Scientist: How can a small helical binder grip a surface where aromatic and aliphatic side chains lie among histidines, amides and glutamates? That is the problem at this site on 6-pyruvoyl tetrahydrobiopterin synthase.

The target sequence is: MGDPIVKITRIESFSAAHRLHSPFLSQEENQCTYGKCNNPNGHGHNYKVEVTVKGKVDPVTGMVMNITDLKKILQETVMELLDHKHLDNDVPYFKEIVSTTENLSVFIWHQLSHSLPAGTLHCVKIHETDKNVVEFFGEFN

The starting 67-residue minibinder is: DRLERGLELLREALKYAKPRYREQIREKIRELERMRAKGNLSRREQIRVSELYYAAAAFYVTAMANQ

Here is the predicted structure of the unmutated complex.
């Protein structure tokens, strides 16, 4: 006998600058691989992040999670760490990890996992642009 | 090597982490230490090391934000 299982999603936006540059590639390889995104002066995006949690609907409260708590967690993690930052220069994670949208999703996943109840985080979805979207479900292979 | 780098990051993070995160960090340290002592890791264990490395790098940021 089980309670309904429901997903809830909160969406936030932040702006950040970065440069796609790998220390493991030559200058020519970096330029070929990343093109315009390798510009040493950097470039920026208005990212949209969608955070989905999944869980049982509590029969007493009617909630999977208090949405106010999810809002606070997103403010204290994603917004505080990333908004109006240069990913490579201001966020130590990206000193040795290339700041691709894929790696940004992994970073955000782990930051949220520090604060969310174990097993509740389902998906981190990032819109780098209106056309470029990345999803991460916490899977490693 | 990501196992050793992960340990380095977690140990540094532990020095500055708020109390609510310390046990999570210690658990990850113990897991990496067990795998290091075992050696000759299976594919599943290699995947877990990679996962722990990314988690370690993220905890390092969390700990440094407390500075």
């Amino acid at each position: 006998m089980g309670d309904p299982i429901v997903k809830i999603t909160r969406i936030e936006s932040f702006s950040a600058a970065h440069r796609l540059h790998s220390p493991f590639l030559s200058q020519e390889e970096n330029q070929c691989t990343y093109g315009k995104c390798n510009n040493p002066n950097g470039h920026g995006h208005n990212y949209k992040v969608e955070v989905t949690v999944k869980g049982k609907v509590d029969p007493v409260t009617g909630m999977v999670m208090n949405i106010t708590d999810l809002k606070k967690i997103l403010q204290e993690t994603v917004m505080e760490l990333l908004d109006h930052k240069h990913l490579d220069n201001d966020v130590p994670y990206f000193k040795e990890i290339v700041s691709t949208t894929e790696n940004l999703s992994v970073f955000i996943w782990h930051q949220l996992s520090h604060s969310l109840p174990a097993g509740t985080l389902h998906c981190v979805k990032i819109h780098e642009t209106d056309k470029n979207v990345v999803e991460f479900f916490g899977e490693f292979n | 090597d990501r196992l050793e780098r992960g340990l380095e990051l977690l140990r540094e993070a532990l020095k500055y982490a708020k109390p609510r995160y310390r046990e999570q960090i210690r658990e990850k340290i113990r897991e990496l230490e067990r795998m290091r002592a075992k050696g000759n890791l299976s594919r599943r264990e290699q995947i877990r090391v990679s996962e722990l490395y990314y988690a370690a790098a993220a905890f390092y940021v969390t700990a440094m934000a407390n500075q």

Colleague: It has to cover the greasy parts without stranding the polar groups. Nothing here comes from an assay; all structures and effects on binding are predicted. Each trial mutates the best binder so far, the reference, and is compared with it.

Scientist: Binder T62, in helix 3, hydrogen-bonds to target Q111 and H114. Is T62S affinity-enhancing, affinity-reducing or neutral?

Colleague: Strongly affinity-reducing, by prediction, with no reliable bound arrangement. Serine keeps the hydroxyl, so in this design threonine's methyl may help orient it.

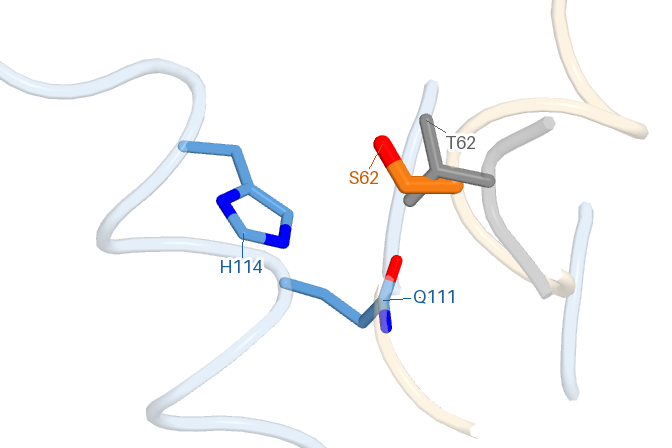
T62S, with the old side chain gray, the new one orange, and target Q111 and H114 blue. Throughout, dashed lines are the polar contacts of just the one model drawn; a bond that most other predictions lack is treated as absent in the text.

Scientist: Y54, on the same helix, rests against target I97, V106 and F140. Does Y54L make the binder stickier?

Colleague: No, much less sticky in the model, which cannot place it with confidence. Leucine probably cannot span that hydrophobic patch as the ring does.

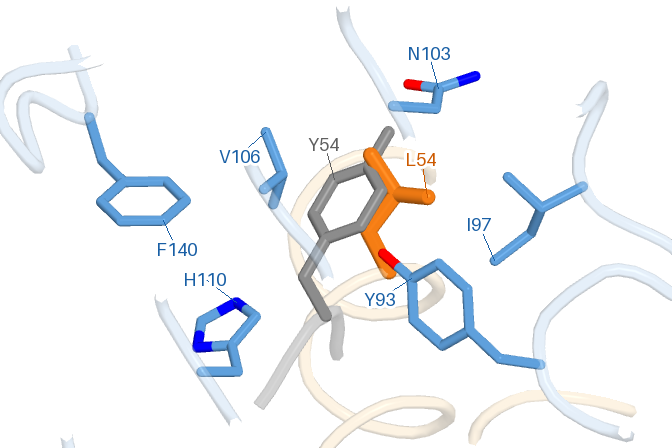
Y54L among target residues including I97, V106 and F140.

Scientist: Binder A57 touches target Y93, and binder Y60 touches target P92. With A57D and Y60F, would the complex be more or less stable?

Colleague: Far less stable, as computed, and its geometry is uncertain. Burying a charge against a ring could be costly, but neither mutation is tested alone.

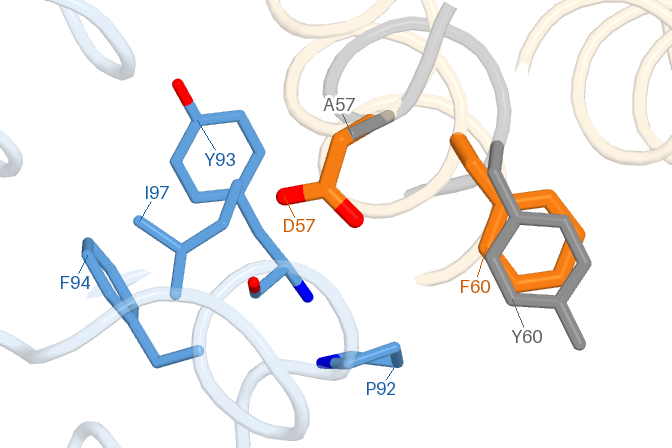
A57D and Y60F overlaid on the reference pose, near target P92 and Y93.

Scientist: Binder E51 lies against target F140. Should we expect E51R to improve things?

Colleague: No, expect a steep decline. No dependable complex emerges. Reversing the charge may upset an already arginine-rich part of the binder.

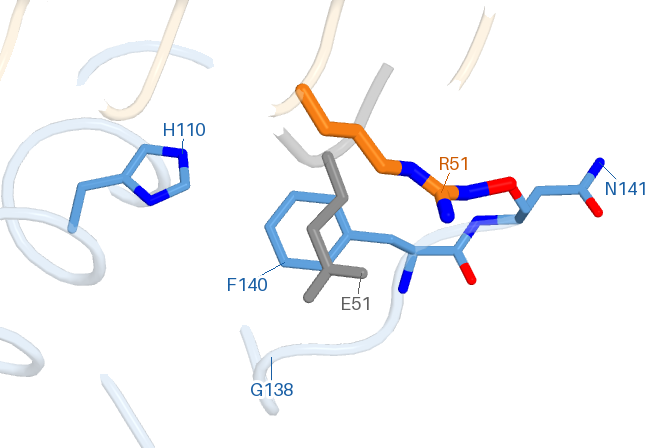
E51R beside target H110, F140 and N141.

Scientist: I47, early in helix 3, meets target loop residues F140 and N141. Would I47L beat the reference?

Colleague: Probably not; it is predicted to fall far short, without a convincing placement. The isomers are equal in size, so where the side chain branches may matter.

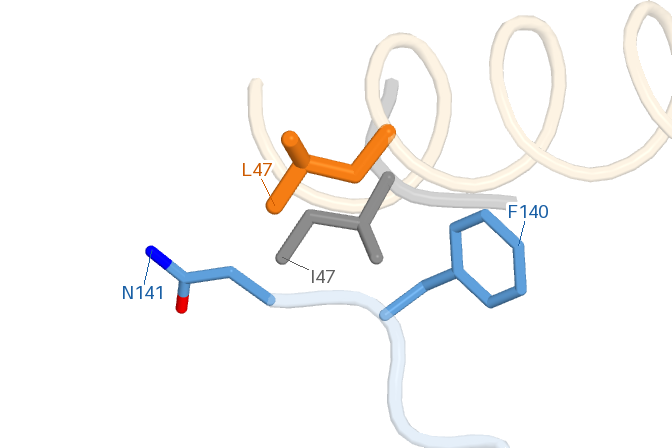
I47L beside target F140 and N141.

Scientist: How would you classify I47T, at that same contact?

Colleague: Affinity-enhancing in the prediction, so it becomes the reference. Threonine still touches target F140 and N141. It keeps isoleucine's branch near the backbone, and its hydroxyl may suit the target's polar chain end.

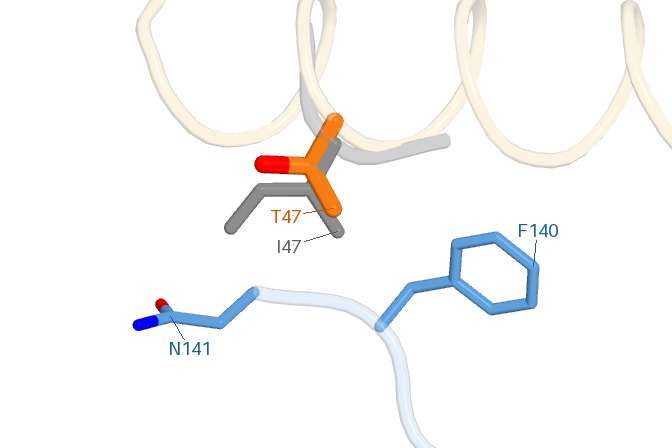
I47T beside target F140 and N141.

Scientist: Back to the binder ring covering target I97, V106 and F140. Does Y54A make it stickier?

Colleague: No, less sticky as modelled. Alanine touches target Y93 instead, and binder T47 and E51 leave the target's terminal loop. Binder R2 gains contacts with target F24 and the E96 backbone, and binder Y21 bonds to the target's H114 backbone. Losing the ring seems to let the binder shift.

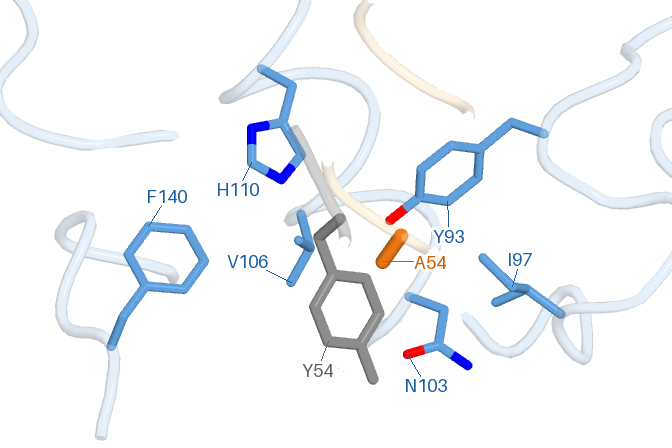
Y54A with target Y93, I97, V106 and F140.

Scientist: V61, in helix 3, nestles among target L81, V91, P92, Y93 and F107. Would V61A make the complex more or less stable?

Colleague: More stable, by prediction, and it is carried forward. Alanine retains target P92, Y93 and F107. Binder M64 now reaches target P92, while binder T62 loses its bond to target H114. A smaller side chain may let the helix settle better.

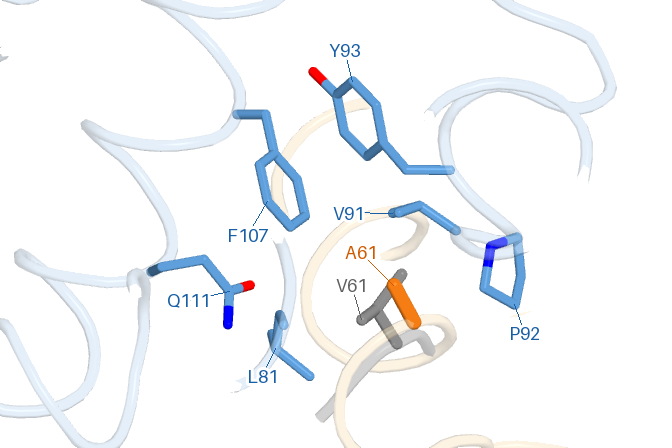
V61A amid target L81, V91, P92, Y93 and F107.

Scientist: R5, in helix 1, forms a salt bridge with target E96. Should R5P improve the binder?

Colleague: No, expect a decline. Proline finds no lasting partner, and binder Y53 loses touch with target I97. The missing bridge probably matters, and proline may also strain the helix.

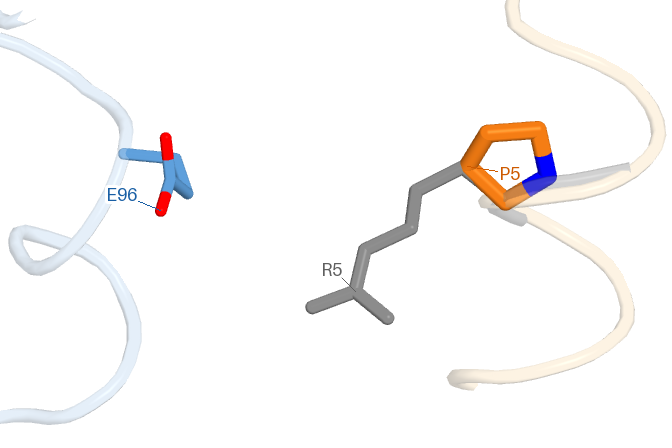
R5P near target E96.

Scientist: F59, in helix 3, leans on target H114. Would F59N outdo the reference?

Colleague: Probably not; the model has it falling short. Asparagine still reaches the histidine, but probably offers a poorer surface than a broad ring.

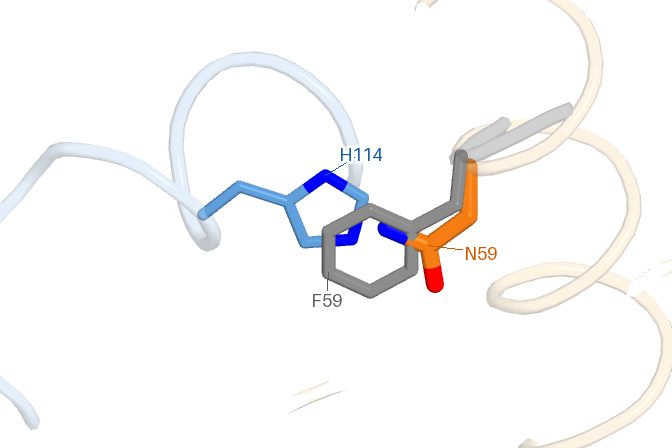
F59N beside target H114.

Scientist: Q24, in helix 2, touches target H114 and bonds to its backbone, while binder T62 bonds to target Q111. How does Q24E with T62Q classify?

Colleague: Affinity-reducing, as computed. Binder E24 still touches and bonds to target H114, though no longer through that backbone, and binder Q62 bonds to target Q111. The lost backbone bond or the longer side chain at 62 could be responsible.

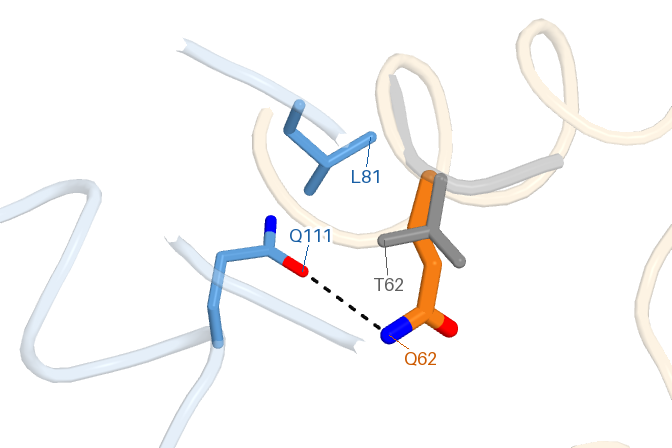
T62Q with target L81 and Q111.

Scientist: Binder R5 pairs with target E96, and binder A58 sits against target Y93. Do R5K and A58M together add stickiness?

Colleague: No, the prediction is far less sticky, with no trustworthy pose. Methionine may crowd a close approach, or lysine may bridge less well; this trial cannot separate them.

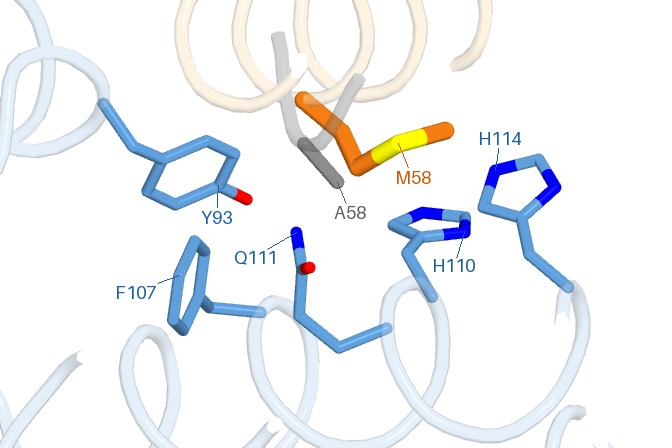
A58M among target Y93, F107, H110, Q111 and H114.

Scientist: With R5D at that salt bridge, is the complex more or less stable?

Colleague: Much less stable in the model. Aspartate makes no persistent contact, and binder Y53 parts from target I97. Repulsion from target E96 plausibly compounds the loss of the bridge.

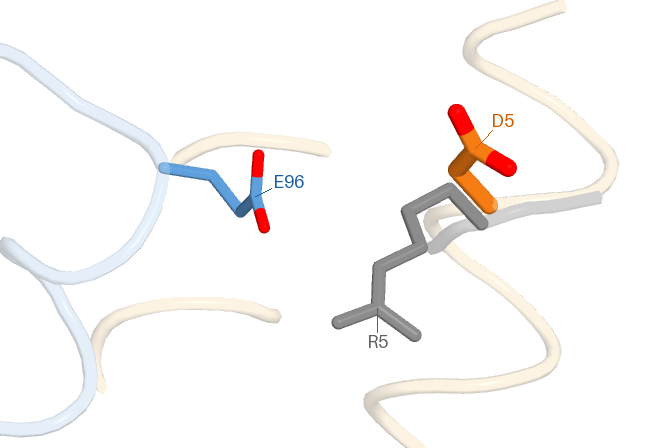
R5D near target E96.

Scientist: In the current reference, binder T47 touches target F140 and N141 and bonds to the latter's backbone, while binder F59 meets target H114. Should T47V with F59Y help?

Colleague: No, a decline is expected. Both keep their packing partners, but valine cannot make the hydrogen bond. That suggests the threonine hydroxyl is useful, although F59Y may share the blame.

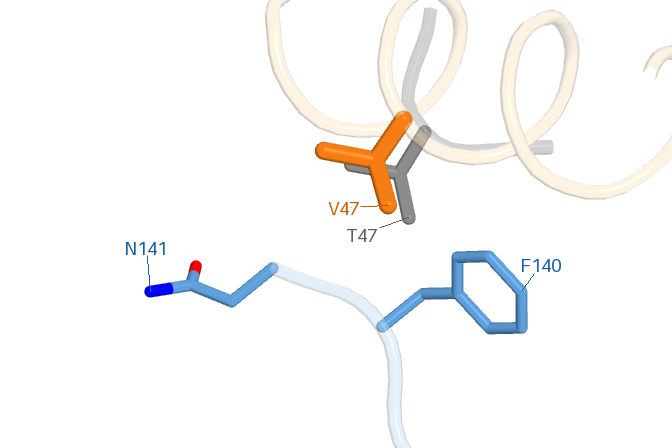
T47V beside target F140 and N141.

Scientist: Y21, in helix 2, contacts target H114 and bonds to target S115. Would Y21V beat the reference?

Colleague: Probably not; it is predicted to trail. Valine holds no steady contact. Binder Q24 loses its backbone bond to target H114 and binder A55 leaves target H110, although binder R5 gains packing against target E96. Tyrosine's reach may brace this edge.

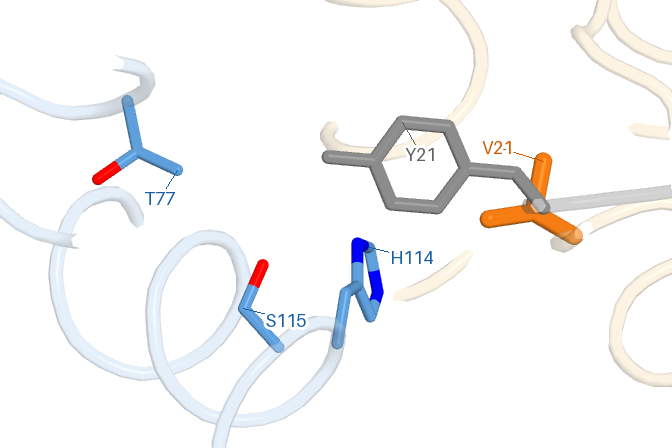
Y21V with target T77, H114 and S115.

Scientist: How would you classify F59M, replacing the ring against target H114?

Colleague: Affinity-reducing, by prediction. Methionine keeps the contact, as asparagine does, so a flat aromatic face seems to matter beyond greasiness alone.

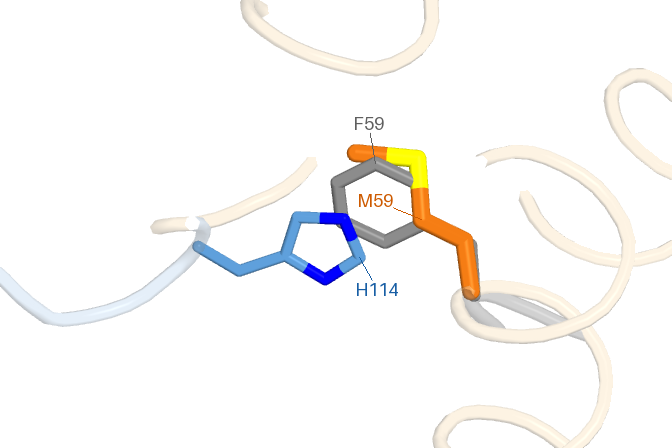
F59M beside target H114.

Scientist: Does R5N, putting a neutral amide in place of the bridge to target E96, make the binder stickier?

Colleague: No, less sticky as computed. Asparagine has no stable target contact, probably because it lacks both the reach and the charge.

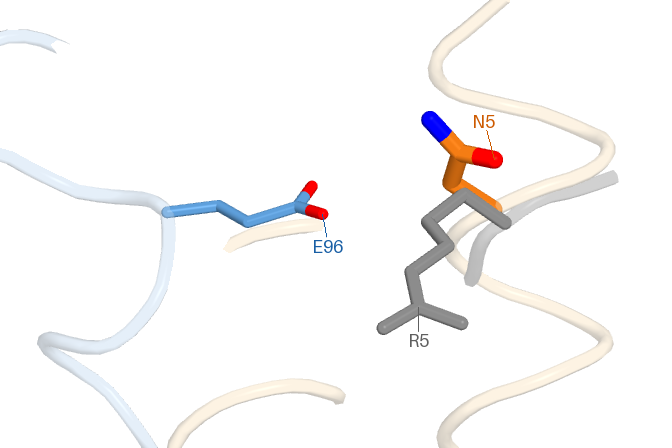
R5N near target E96.

Scientist: M35, in helix 2, has no regular target contact, and binder T62 bonds to target Q111. Would M35L with T62S make the complex more or less stable?

Colleague: More stable, the model predicts, and both join the reference. Binder L35 stays off the interface, and S62 only grazes target L81 and Q111, so contacts don't explain the gain. T62S alone fares badly in the starting design; M35L or the mutations already adopted may change its effect.

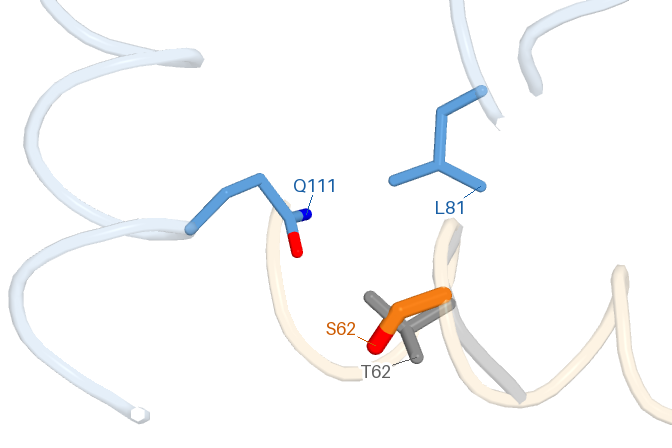
T62S with target L81 and Q111.

Scientist: Binder E51 still lies against target F140. Should we expect improvement from E51M?

Colleague: No, expect a large decline, with no well-defined complex. Arginine also fares badly here, so the negative charge may matter, though contact with a phenylalanine doesn't explain why.

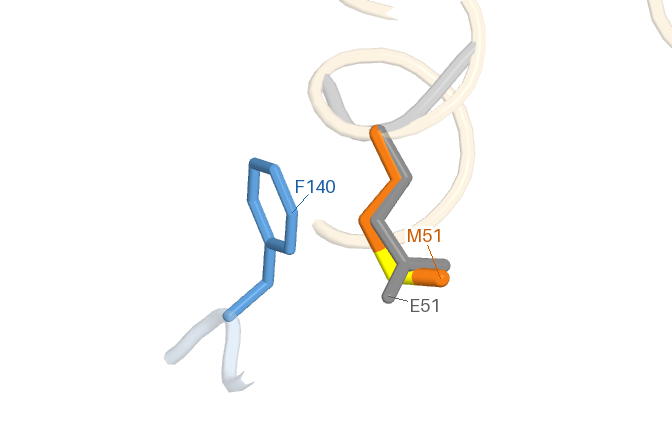
E51M overlaid on the reference pose, beside target F140.

Scientist: Which design is best overall?

Colleague: The one carrying M35L, I47T, V61A and T62S. It is predicted to bind far better than the start, with a confidently modelled interface.

Its sequence is: DRLERGLELLREALKYAKPRYREQIREKIRELERLRAKGNLSRREQTRVSELYYAAAAFYASAMANQ

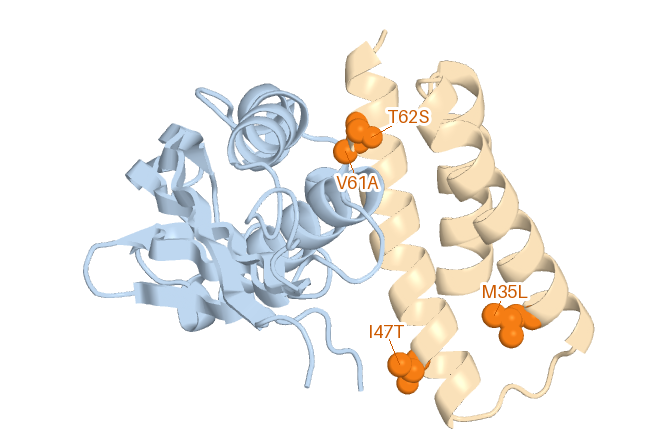
The final complex, with the target pale blue, the binder pale orange, and side chains that differ from the start as orange spheres.

Scientist: What does this target want from a binder?

Colleague: The predictions favor an interface carried by helix 3, mixing rings with small side chains. They favor aromatic Y54 over target I97, V106 and F140, and aromatic F59 against target H114. Alanine is preferred to valine at binder position 61. The alanines at 57 and 58, facing target Y93, are probably best left small, though that evidence comes from paired mutations, as does the support for serine at 62.

Around the edges, they favor threonine at binder position 47 for the target's N141 backbone, glutamate at 51, arginine at 5 for target E96, and tyrosine at 21 for target H114 and S115. They argue against replacing the rings at 21, 54 and 59 with nonaromatic side chains, putting leucine at 47, or removing or reversing the charges at 5 and 51.